Substitutions in a nanobody against a ribonuclease P protein

The target is the ribonuclease P protein component of Dehalococcoides mccartyi: MKHSNRLTRREEYSRVLASGGTYIGQLAVMKAVPNSLELSRVGFIVSKKVGGAVERNRAKRILRESLRTTGLKQGWDIVFIARAKAATVKCAEMERVVKHLLGKAQILSKANEKTSSKAD

The starting binder is a nanobody of 122 residues: QVQLVESGGGVVQPGRSLRLSCAASGFTSNIVYMGWYRQAPGKQRELVASIIIEVDLINYADSVKGRFTISRDNSKNTMYLQMNSLKPEDTAVYYCATITQSPDGLSSYEHWGQGTQVTVSS

This is the structural model for those sequences.
């Protein structure tokens, strides 16, 4: 399950970055584009502007962990790009940002969609 | 709010260069993304190059890598696209676009210029 849900090839990342819709959050930028598969795949980018290797690894881990329990509609290739503050926050803060971005792109599953879209 | 004006388009022969400019005016401190897009007749609009400002992440379409360079001048709120080794396939209307973000980070807004024509032909 979790392995089949990752973007792993440079060409896959390039396609999402070149053609995906762009959604800006407080801690991450998300790009997303429909794929022709029966499942969604997620990739992560953490630039050197986030910090040194320790900070970049932490930011990637926080992003990955924030998605562990998040339900996704299937058929999407998704890339999350860490913003500078991503290495300094707790997973709960990143989870809220990630769910908000997925909700704006209408990729959140219906159960998660109800919790993110209950505004008047 | 943000106003975008592209310039620098024109008609050139294959192999030549053009430099596009996108001047942003209005309240520009909340721009978080800038990009160049193009649309050829009968085609869908496609991303050419982009910058995510805070992390300075630059991305190019595969068709322009090595030939085009995106840059910006923070002091002038201006983004540039240097287009070298132009080909007939680069013929399109080129659009500048930005995404701004509200101070609380919960809202994002797209802004588009009106476009500038680039024509590459002999």

The site includes strand residues T22, I24, V29, I45 and I81 of the target, its helical residues L17 and A18, and loops carrying Q26, S47, K49, R83 and A84. The binder's CDR1 lies against target T22 and I24, CDR2 reaches from target L17 to K49 and R83, and CDR3 meets target I24, Q26 and R83. Numbering is sequential along each chain, with no antibody scheme. All structures and binding effects here are computed rather than measured, and may be mistaken. Each trial modifies the working design, the best so far, which is initially the starting binder.

Trial 1 makes D104L in CDR3, where the backbone of D104 hydrogen-bonds to target Q26. Swap in leucine and the binder is predicted to bind much like the working design, so the substitution is dropped. L104 keeps the same bond. A backbone contact asks little of the side chain, which probably explains the tolerance.

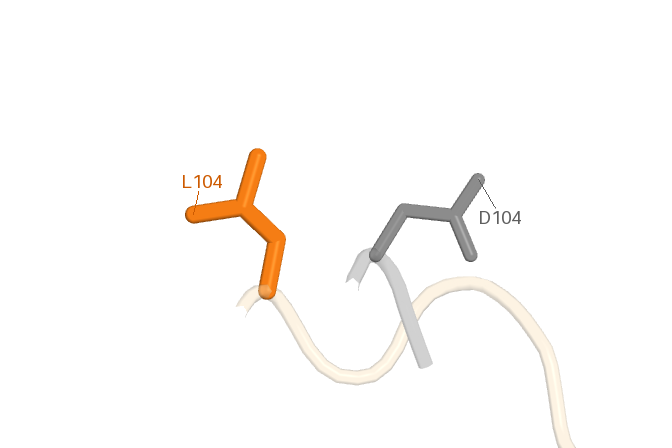
Close-up of D104L, with the old side chain gray and the new one orange; target residues, blue in other close-ups, are too distant to be drawn. Dashes in these pictures mark polar contacts in a single prediction; the text follows the consensus of the predictions, so the two can differ.

Trial 2 makes E54D/Q101L. In CDR2, E54 forms a salt bridge with target R83, rests against target A84 and hydrogen-bonds to its backbone; in CDR3, Q101 hydrogen-bonds to target R83. Relative to the working design, the pair seems to leave predicted complex formation unaffected, and is not kept. The shorter D54 retains the salt bridge, while L101 gives up its hydrogen bond and lies against target I24. Both changes could be harmless, or their effects could cancel.

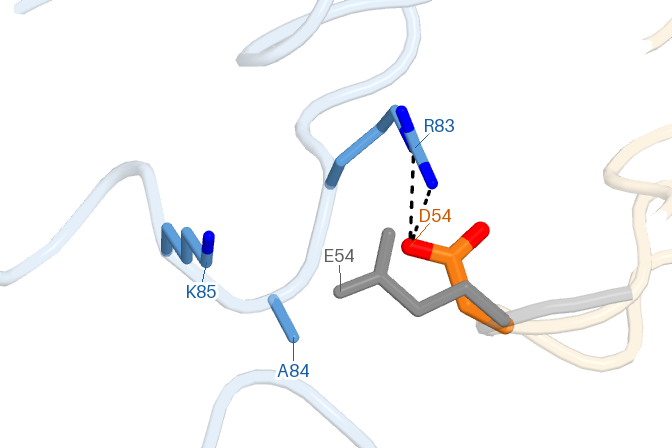
The binder's E54D substitution with target R83, A84 and K85.

Trial 3 makes Y33M in CDR1, replacing a ring that rests on target T22. In summary, Y33M is a neutral change in the prediction, and tyrosine stays. M33 only grazes target T22 and K31, suggesting that the ring's contact contributes little.

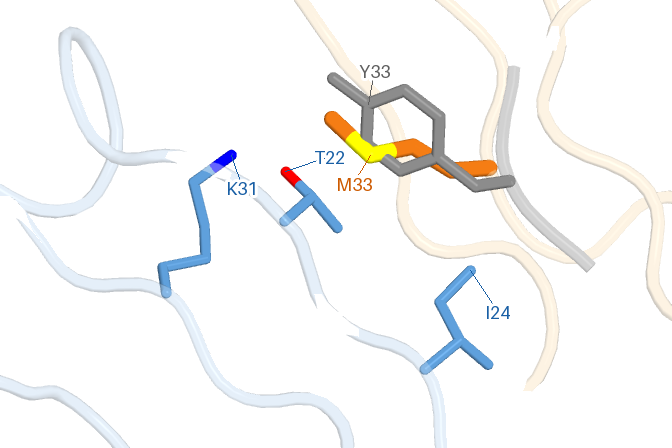
Y33M shown with target T22, I24 and K31.

Trial 4 makes S108V in CDR3, where the serine hydrogen-bonds to the backbone of target I24. For binding to the target, S108V is computed to be harmful, and it is discarded. Valine touches target I24 but has no hydroxyl to make that bond, and binder Y33 and I52 lose their contacts with target T22 and V29. Nonpolar contact apparently cannot replace a bond that may help position the loop.

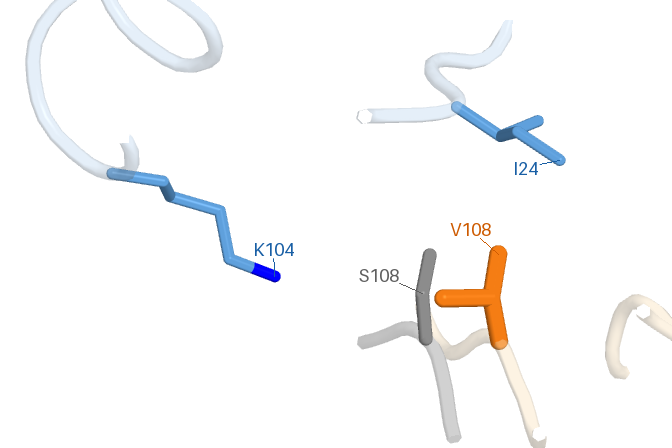
S108V shown with target I24 and K104.

Trial 5 makes E54M, removing the CDR2 carboxylate that engages target R83 and A84. Against the working design, E54M is predicted to leave binding essentially unchanged, so it is not adopted. M54 lies against target I24, V29 and R83. The salt bridge thus looks replaceable, perhaps because the new packing compensates for it.

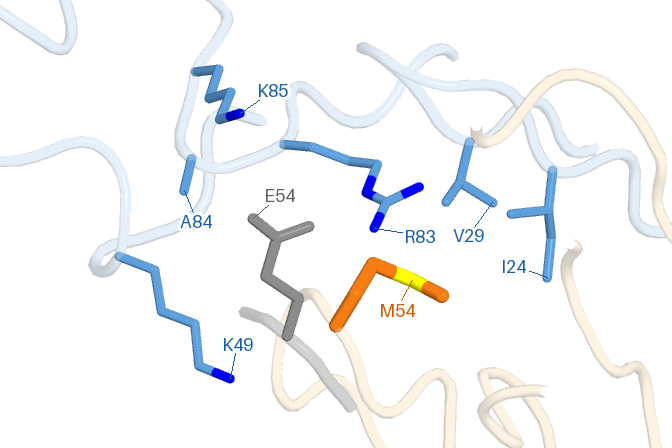
E54M amid target residues including I24, V29, R83 and A84.

Trial 6 makes V55E in CDR2, where valine leans on target K49. Swap in glutamate and the nanobody ends up a weaker binder in the prediction, so valine remains. Yet E55 forms a salt bridge with target R83 and hydrogen bonds with target S47 and A84. Meanwhile, binder E54 loses its hold on target A84, and binder Y33 leaves target T22. The adjacent acids may compete for one spot, and stripping water from another charge may cost more than its bonds repay.

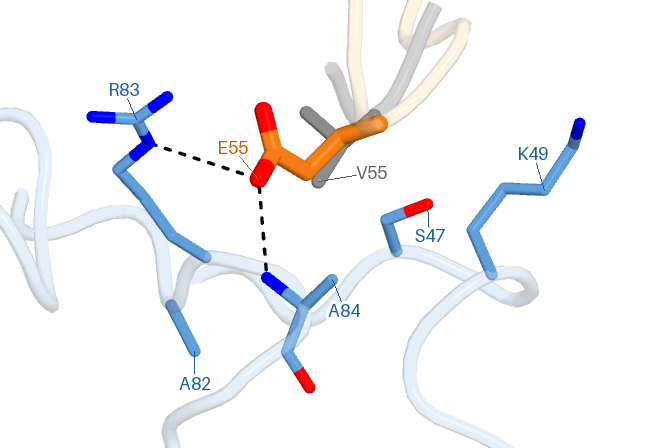
V55E beside target S47, K49, A82, R83 and A84.

Trial 7 makes L57F in CDR2, where leucine contacts target I81. Relative to the working design, L57F is predicted to favor complex formation strongly, and it is carried forward. F57 keeps the contact with target I81 and also reaches target L17 and I45. The larger ring probably covers this hydrophobic patch between helix and strands more fully, shielding more nonpolar surface from water.

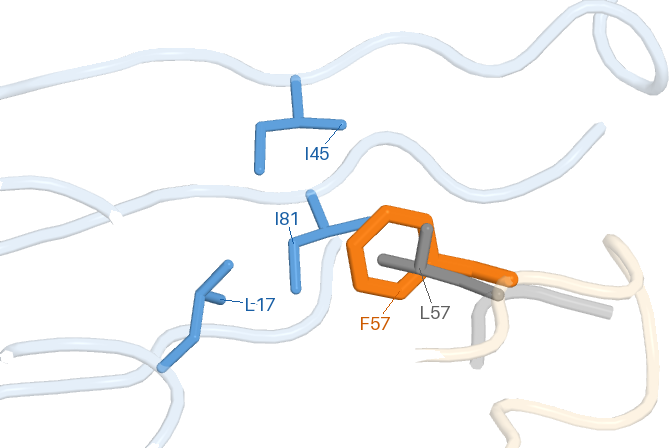
L57F shown with target L17, I45 and I81.

Trial 8 makes L106Y in CDR3, at a leucine that only brushes target H100. The predicted result for L106Y is a neutral change, and the working design stands. Y106 settles against target Q26, but contact with this polar loop residue presumably buries too little to matter.

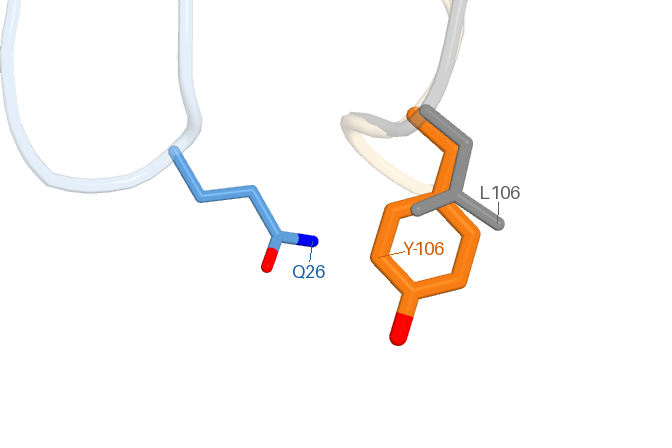
L106Y beside target Q26.

Trial 9 makes Y33F, taking the hydroxyl off the CDR1 ring that sits on target T22. For modelled binding, Y33F is inconsequential, and it is set aside. F33 makes only glancing contact with target T22 and I24, while binder Q101 gains hydrogen bonds to the backbone of target I24 and G25. The hydroxyl appears dispensable.

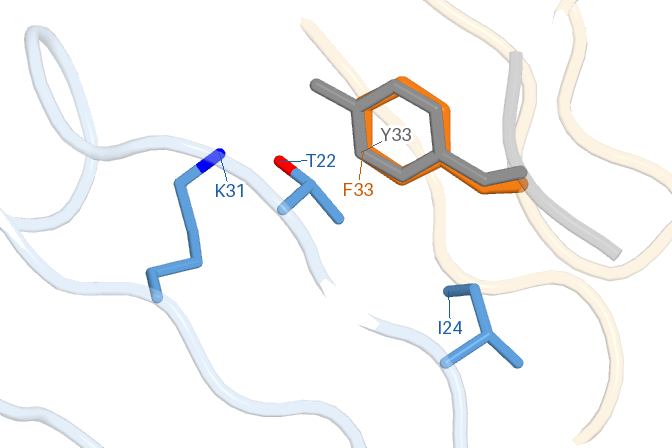
Y33F beside target T22, I24 and K31.

Trial 10 makes Y33F/E54D, changing both the ring on target T22 and the acid that meets target R83 and A84. Against the working design, the pair is predicted to make a slightly better binder, and both substitutions are carried forward. F33 rests on target T22. D54 keeps the salt bridge, fits against target R83 and A84, and hydrogen-bonds to the latter's backbone. Since Y33F alone changes little, the shorter acid may supply a snugger fit, but it is never tried alone and may depend on F33.

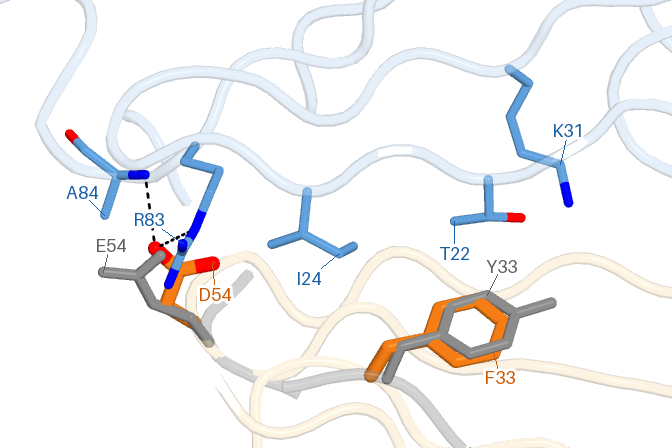
Y33F/E54D shown with target T22, I24, K31, R83 and A84.

Trial 11 makes I99N in CDR3, where isoleucine contacts target I24. Swap in asparagine and the binder is expected to end up slightly stronger, so N99 joins the working design. It still touches target I24, while binder Q101 gains contact with target Q26 and framework L47 regains contact with target A18. A small shift in the binder's seating may be responsible; the contacts of N99 itself do not explain the gain.

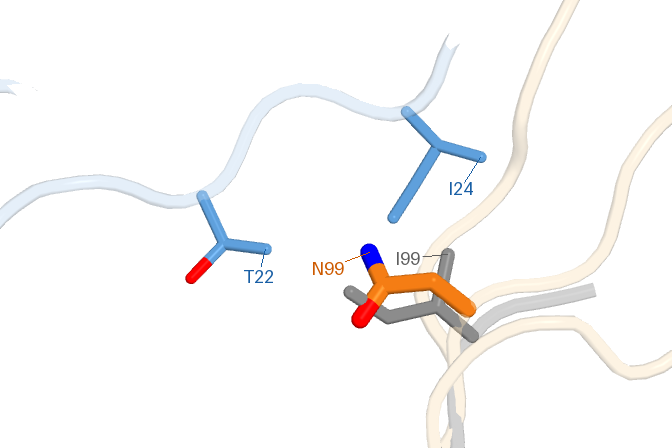
I99N beside target T22 and I24.

Trial 12 makes F33Q, replacing the CDR1 ring that now lies on target T22 and I24. Relative to the working design, F33Q seems to leave computed complex formation unaffected, and phenylalanine stays. Q33 only skims target T22, V29 and K31, and binder D56 gains a salt bridge with target K49. Once again, close packing at this position looks optional.

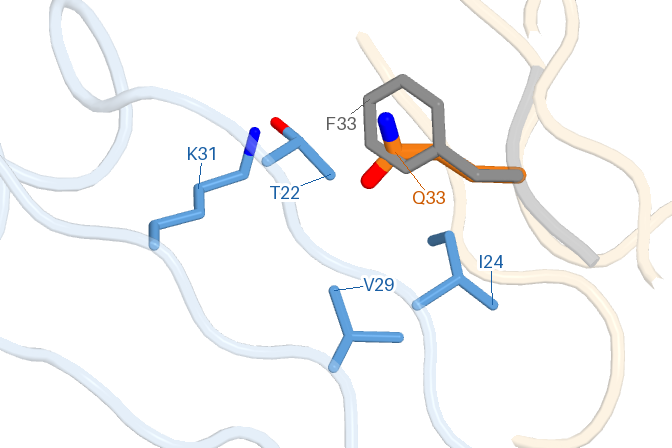
F33Q shown with target T22, I24, V29 and K31.

Trial 13 makes Q101S in CDR3. The glutamine now runs along target I24, G25 and Q26 and hydrogen-bonds to target R83. In summary, Q101S is a large predicted setback, and it is rejected. S101 touches target Q26 and bonds to its backbone, but no longer reaches target I24, G25 or R83. Serine is probably too short to fill this space.

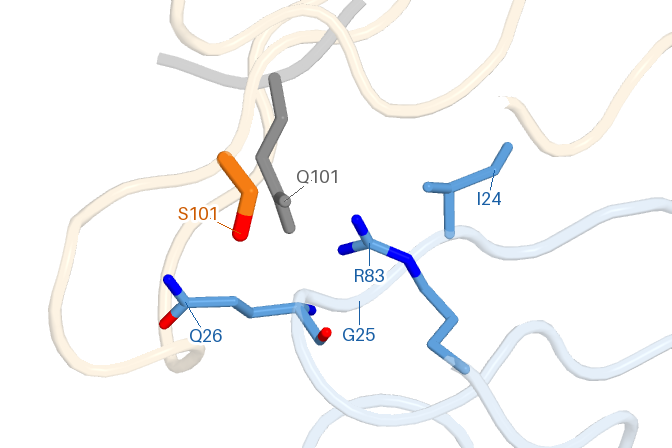
Q101S shown with target I24, G25, Q26 and R83.

Trial 14 makes Q101L, replacing the same glutamine that spans target I24 to Q26 and bonds to target R83. For binding, Q101L is predicted to be of little consequence, so glutamine stays. L101 loses the hydrogen bond but preserves the packing along target I24, G25 and Q26. Both serine and leucine give up the bond to target R83, so lost packing is the likelier cause of the serine result.

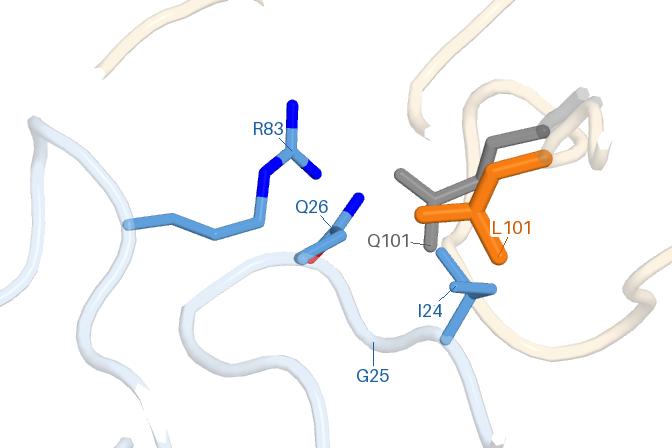
Q101L shown with target I24, G25, Q26 and R83.

The best design overall carries Y33F/E54D/L57F/I99N. It is predicted to bind far better than the starting binder, and its interface is modelled with confidence. Its sequence is: QVQLVESGGGVVQPGRSLRLSCAASGFTSNIVFMGWYRQAPGKQRELVASIIIDVDFINYADSVKGRFTISRDNSKNTMYLQMNSLKPEDTAVYYCATNTQSPDGLSSYEHWGQGTQVTVSS

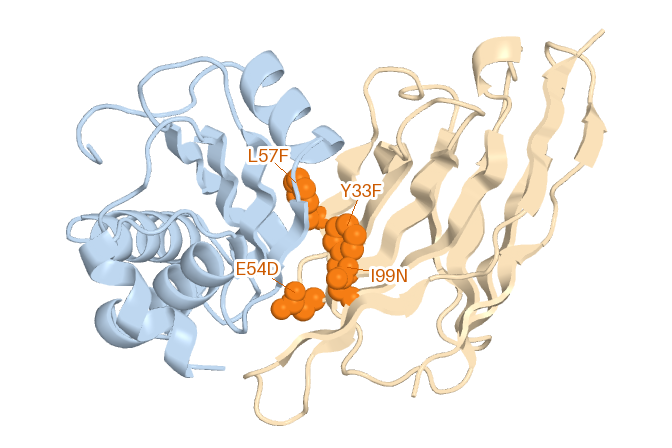
The whole final complex, with the target pale blue, the binder pale orange and the side chains that differ from the start as orange spheres.

The predictions favor, above all, a large hydrophobic side chain, here phenylalanine, at binder position 57 to cover target L17, I45 and I81. They also favor a side chain at binder position 101 long enough to lie along target I24 to Q26, whether glutamine or leucine, and a serine at binder position 108 to bond with the target backbone. Smaller predicted gains come with binder N99, and with binder D54, facing target R83, in the company of binder F33. Binder positions 33, 104 and 106 tolerate the replacements tried. The changes to avoid in the binder are shortening position 101 to serine, trading the hydroxyl at 108 for a nonpolar group, and replacing V55 with an acid next to the one at 54.